Scientist: A tryptophan sits beside a proline-rich loop at the site we are looking at on the probable Fe(2+)-trafficking protein.
The target sequence is: MTATFNPQANTVFCRKYQQDLPKMPHPPFPNKKGQELQETVSEKAWKEWLEQQTMLINENHLSMLDPKAKQFLTEQRDKFLDNEDYERAQGWTPES
The starting design, a 77-residue minibinder, is: NPLPGESPAEFRRRKARETVLLMVDIFVIQEGDEPVDDEDAVESTLFNISAFPASARRAGVRRLRRLLAERRARAAQ

Modelled complex:
Amino acid sequence: MTATFNPQANTVFCRKYQQDLPKMPHPPFPNKKGQELQETVSEKAWKEWLEQQTMLINENHLSMLDPKAKQFLTEQRDKFLDNEDYERAQGWTPES
Amino acid sequence: NPLPGESPAEFRRRKARETVLLMVDIFVIQEGDEPVDDEDAVESTLFNISAFPASARRAGVRRLRRLLAERRARAAQ
């Protein structure tokens, strides 16, 4: 892609932040799932997920030979991408 | 924890390498059974590990290529 002004070509509507943000320059996986992520998740959100994934693996001592580890990480990925910040839509809410 | 005689810089390099290698293992598992072009896989991996030191990134790419070659050899049997 040449360095021309085309903001729609370089952005996606990020499912985590619910706004148009810079697109990942490459799919995070070289398959159809990776293409779907590239079209629905911003580069910012994906890099944040990679940091979270590393912490989860270290904190839980996950073994990559265990099929439950793959399922756990996939579930945590979807929860992370579905927006930890979603509850602020109505503004101030008191908490005790 | 650092190894005996390991400097703080050596420790950080070793931890970065360990983390990258783990990320490559996760990548291959999450990629599933679909055939992929090796160079596309390398490009995706380099994007995912772009924040790590160059020595860790090189180790990661070497491991990825080895794992993909091993998978291809098993599929040919």
How do they meet?

Colleague: That tryptophan is target W46. Binder helix 2 lies against it and the loop around P28, while helix 1 reaches from target F29 across to I57 and M64. All structures and outcomes here are computed predictions, and none is an experimental measurement.

Scientist: With the start as the running best, what does S44->L do?

Colleague: The modelled interface deteriorates. Binder S44, on helix 2, hydrogen-bonds to the backbone of target P27 and rests against P28. With leucine, the binder cannot be placed reliably. Losing the hydroxyl and adding bulk so close to the loop are both plausible causes.

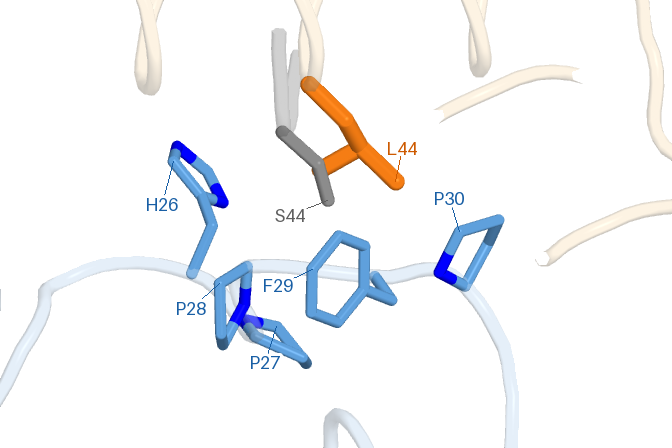
S44->L near target H26 to P30, with the old side chain gray, the new one orange and target residues blue. Dashes in these pictures mark polar contacts in a single prediction; the text follows the consensus of the predictions, so the two can differ.

Scientist: And E43->G/F47->V, on the same helix?

Colleague: That mutant underperforms in silico. Binder position 43 only grazes target H26 either way. Binder F47, however, spreads over target M24, P25, E43, W46 and K47, whereas valine reaches just M24 and H26. The lost coverage is the likelier cause, though glycine may also loosen the helix.

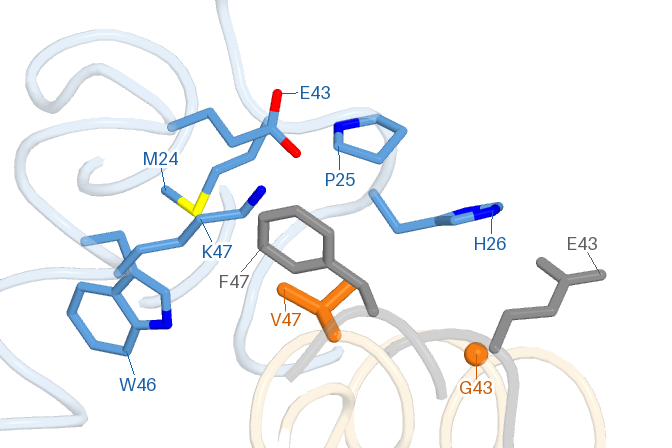
E43->G/F47->V with target M24, P25, H26, E43, W46 and K47.

Scientist: What about F27->Y on helix 1?

Colleague: Predicted affinity is about level, so the start remains the running best. Either ring lies against target F29 and P30, and the added hydroxyl finds no new partner.

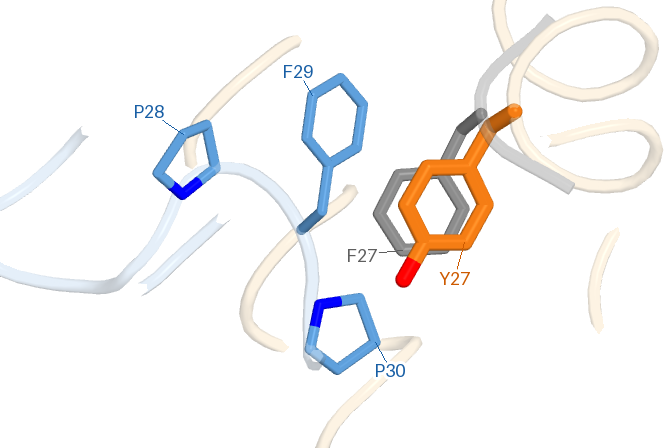
F27->Y beside target P28, F29 and P30.

Scientist: How does E34->R/F47->L/N48->V fare?

Colleague: It is far inferior by the score. Binder E34, in a loop, only brushes target N31 and K32, but binder N48 hydrogen-bonds to target W46 and the P28 backbone and leans on L50. Valine cannot make such bonds, and the ring at 47 goes too. The mutant has no dependable placement, so blaming the helix 2 mutations is an inference.

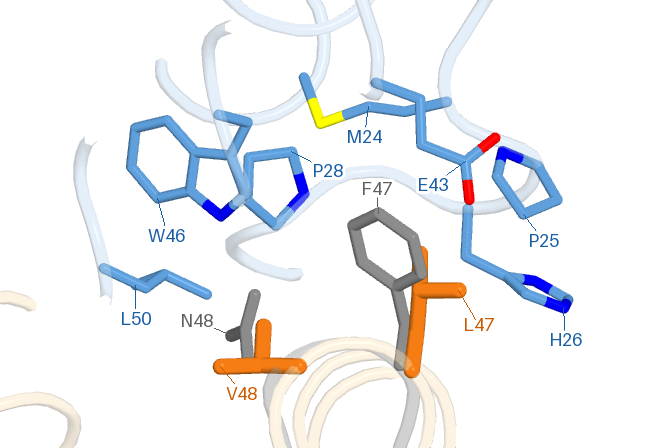
F47->L/N48->V laid onto the earlier design's pose, near target M24, P28, W46 and L50.

Scientist: Suppose we take V36->Y/E39->K/E70->A.

Colleague: The modelled interface holds steady, and nothing is kept. Tyrosine at binder loop position 36 meets target P30 as valine does. Binder positions 39 and 70, on helices 2 and 3, have no lasting contact with the target before or after.

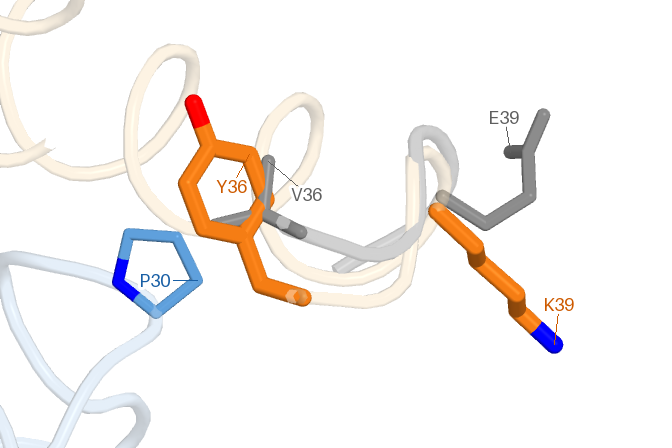
V36->Y/E39->K with target P30.

Scientist: And E34->Q/A41->G/E43->D?

Colleague: It ties roughly with the running best, which stays. Binder Q34 skims target N31, G41 skims P30 as the alanine does, and D43 settles more closely against target H26. These seem to be tolerant positions on the rim.

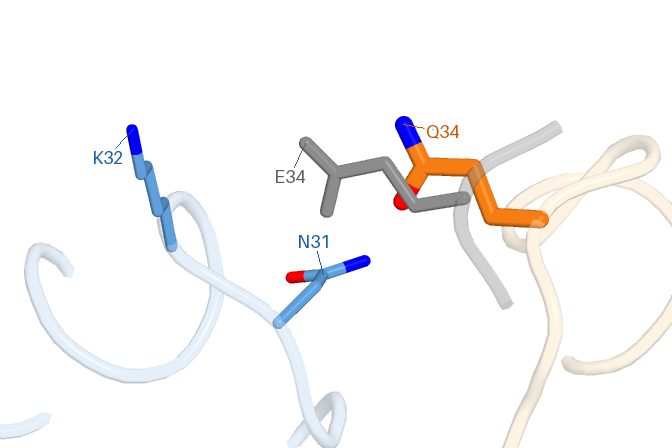
E34->Q near target N31 and K32.

Scientist: What happens with T19->L/M23->H on helix 1?

Colleague: Predicted affinity hardly moves, so neither mutation is carried forward. The old residues only just reach target T54 and L50. Binder L19 now sits against T54, while H23 contacts L50 and hydrogen-bonds to T54. The contacts do not explain why this closer fit brings no gain.

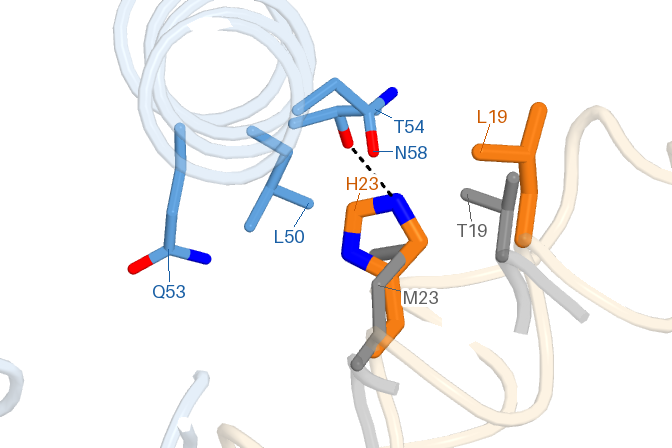
T19->L/M23->H facing target L50, Q53, T54 and N58.

Scientist: How about L22->M/F47->I/N48->Y?

Colleague: The modelled interface deteriorates sharply. In the running best, binder L22 on helix 1 touches target I57 and M64, but the mutant's position is too uncertain to describe new contacts. It gives up both the ring at 47 and the amide at 48, which probably undermines the fit around target W46, although no mutation is isolated.

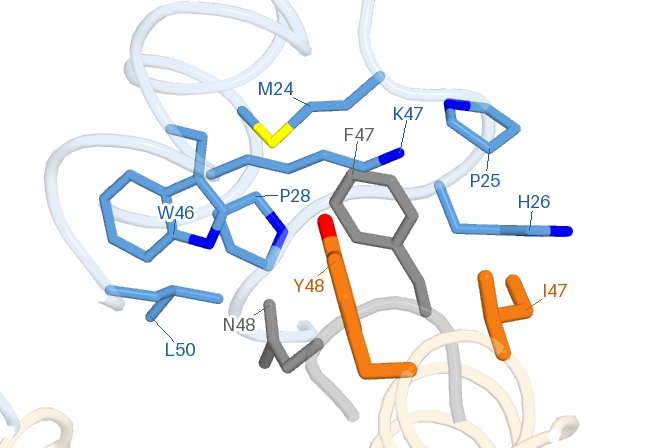
F47->I/N48->Y among target M24, P28, W46, K47 and L50.

Scientist: What does L22->K/I26->F give?

Colleague: Predicted affinity increases greatly, and this mutant becomes the running best. Binder K22 trades leucine's contacts with target I57 and M64 for a hydrogen bond to N58. One helical turn along, F26 keeps isoleucine's contacts with target I57, M64 and L73, leaves Q53, and adds L62 and S63. The larger ring may fill this mostly nonpolar patch more fully while lysine suits its polar edge, but the credit belongs to the pair.

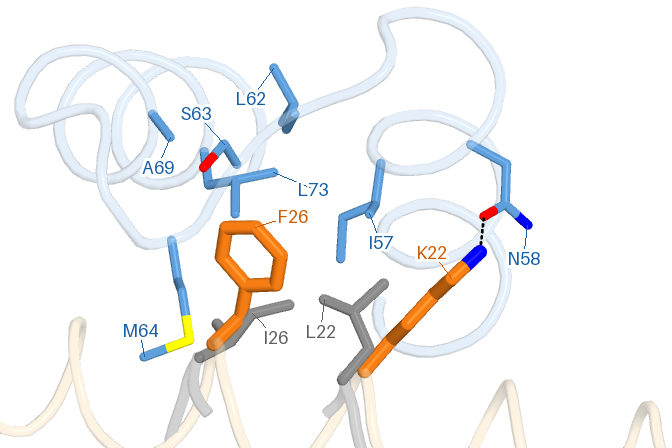
L22->K/I26->F against target I57, N58, L62, S63, M64 and L73.

Scientist: On that background, what about E31->L?

Colleague: The modelled interface improves, and L31 joins the running best. Binder E31, at the end of helix 1, touches target P30 and has a backbone hydrogen bond to N31. Leucine keeps only the P30 contact. A nonpolar side chain may be a better neighbour for proline than a charged one, though the contacts alone do not account for the gain.

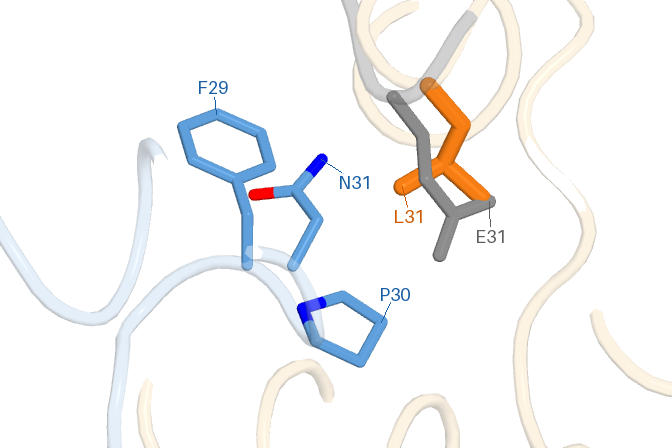
E31->L next to target F29, P30 and N31.

Scientist: And F27->V?

Colleague: It is inferior by the score. Valine still touches target F29 but loses P30, which binder A41 now contacts. Since tyrosine is tolerated here, the position seems to need the reach of an aromatic ring.

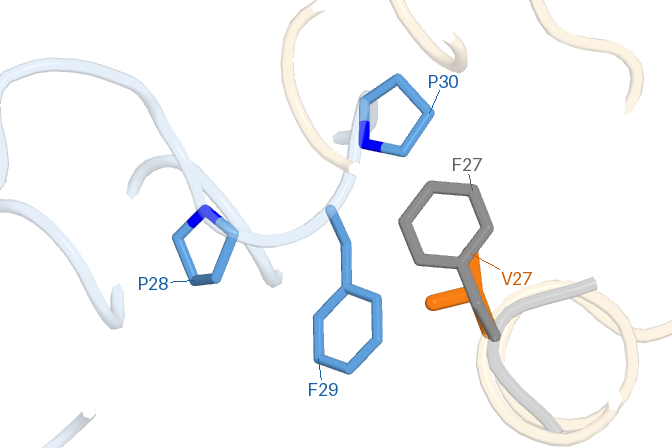
F27->V alongside target P28, F29 and P30.

Scientist: What comes of G32->N, in the loop after helix 1?

Colleague: It performs much the same in silico, so glycine stays. Asparagine turns a glancing contact with target K70 into a hydrogen bond. Such a bond may be worth little when the lysine can bond to water instead.

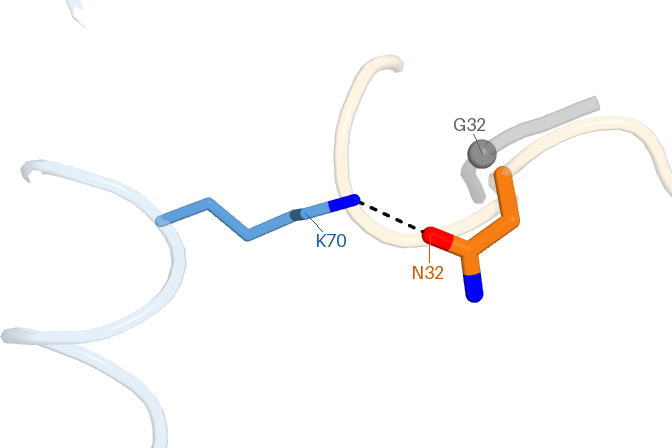
G32->N with target K70.

Scientist: What does N48->F do alone?

Colleague: Predicted affinity decreases. Phenylalanine lies against target M24, P28, W46 and L50, but the hydrogen bonds to W46 and the P28 backbone vanish. Binder S44 also loses its packing with target P28 and F29, and F47 loses M24. Binder L31 and L67 gain target F29 and M64 respectively, without making up for it. The small amide apparently seats helix 2 in a way that a ring does not.

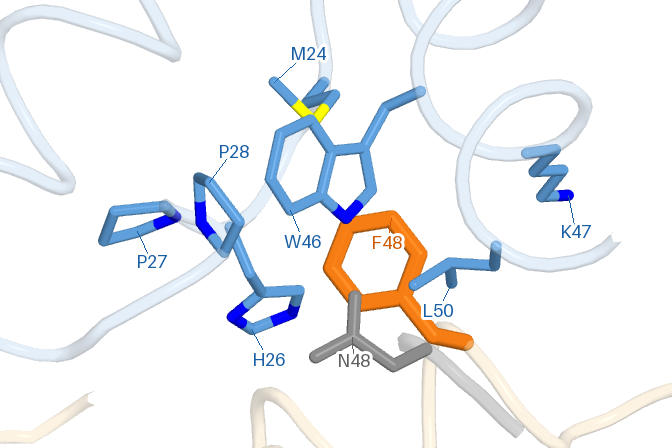
N48->F amid target M24, P28, W46 and L50.

Scientist: And F26->Y?

Colleague: This mutant underperforms the running best in silico. Tyrosine retains target M64 and L73 and picks up K70, but leaves I57, L62 and S63. Binder M23 also slips off target L50, and S44 off F29. Burying a hydroxyl in a greasy patch is costly, which may be why the ring shifts.

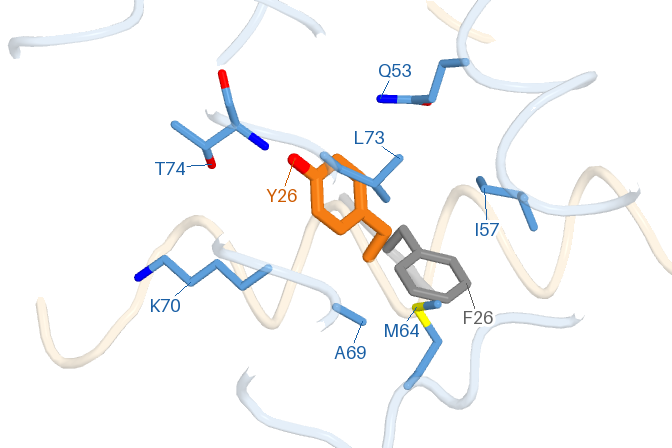
F26->Y near target I57, M64, K70 and L73.

Scientist: How does K22->W/F47->Y compare?

Colleague: The modelled interface deteriorates. Binder W22 gives up the bond to target N58, covers I57, L62, S63, M64, A69 and L73, and bonds to the L62 backbone. Binder F26 moves from target I57 and L62 toward Q53 and K70, and M23 loses L50. Meanwhile binder Y47 hydrogen-bonds to target E43 but loses W46 and the backbone bond with K47. Crowding on helix 1 or the lost W46 contact could be responsible.

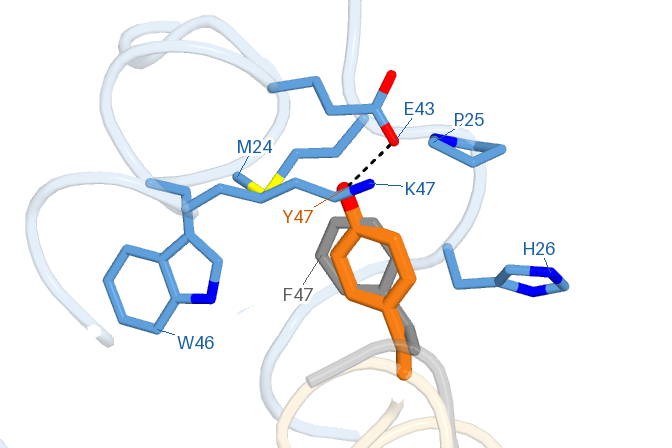
F47->Y with target M24, P25, H26, E43, W46 and K47.

Scientist: What about F47->E/N48->F?

Colleague: Predicted affinity decreases steeply. Binder E47 loses the ring's broad contacts and puts a negative charge near target E43, while F48 scarcely reaches L50. Binder S44 comes away from the target loop, although L31 gains target F29 and D40 gains P30. The drop exceeds that of N48->F alone, so the glutamate appears to add harm, plausibly through repulsion and lost packing.

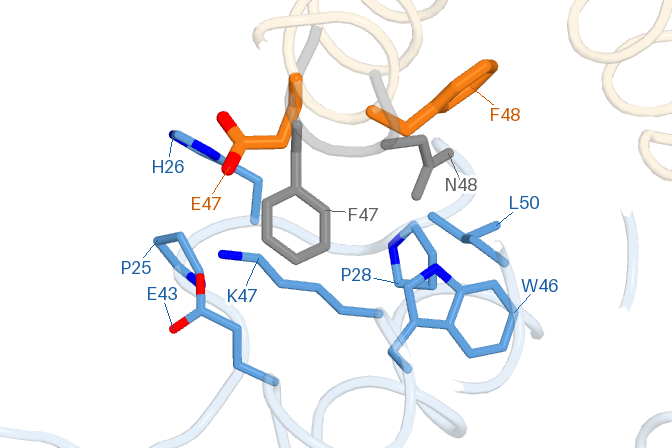
F47->E/N48->F by target P28, E43, W46, K47 and L50.

Scientist: And I29->Y/F47->W/I49->L?

Colleague: It is superior by the score and becomes the running best. Binder W47 covers target M24, P25, H26, E43, W46 and K47 as phenylalanine does, though without the backbone bond to K47. Binder Y29, on helix 1, keeps target K70 and loses M64, and position 49 stays clear of the interface. Helix 1 also adjusts: T19 bonds to target N58, K22 bonds to the L62 backbone and touches M64, and F26 leaves I57, L62 and S63. The broader indole may fit its patch better, but its effect cannot be separated from the rest.

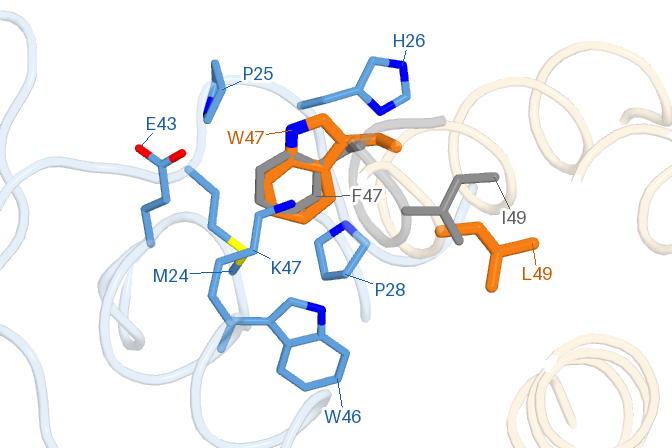
F47->W/I49->L with target M24, P25, H26, E43, W46 and K47.

Scientist: Which design is best overall?

Colleague: That one, carrying L22->K/I26->F/I29->Y/E31->L/F47->W/I49->L. It far outperforms the start in silico, and its interface is predicted with confidence.
Its sequence is: NPLPGESPAEFRRRKARETVLKMVDFFVYQLGDEPVDDEDAVESTLWNLSAFPASARRAGVRRLRRLLAERRARAAQ

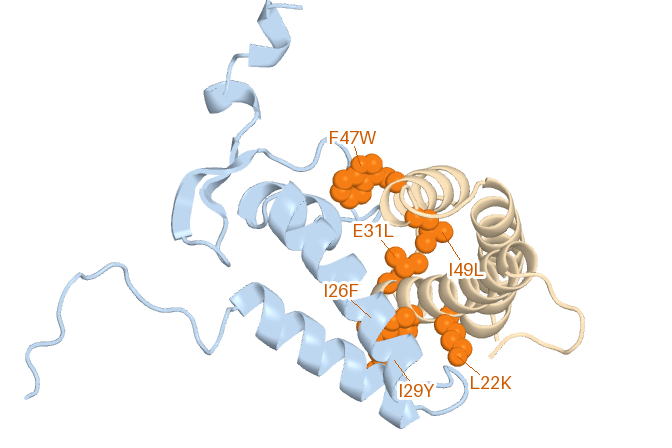
The whole final complex, with the target pale blue, the binder pale orange and side chains that differ from the start as orange spheres.

Scientist: So what does this target want from a binder?

Colleague: On binder helix 2, the predictions favor small polar side chains at 44 and 48: serine bonding to the target P27 backbone, and asparagine to W46 and the P28 backbone. Beside them, they favor phenylalanine or tryptophan at 47, spanning the target loop and helix, though that position never changes alone.

On helix 1, they favor an aromatic ring at 27 and leucine at 31 against target F29 and P30. They also favor phenylalanine at 26 near target L73, paired with lysine at 22. Extra hydrogen bonds from binder 23 or 32 bring no evident benefit.

The predictions argue against bulky replacements at 44 or 48, valine at 27, a ring hydroxyl at 26, and probably aliphatic residues at 47. They also disfavor a negative charge at binder 47, where it faces target E43.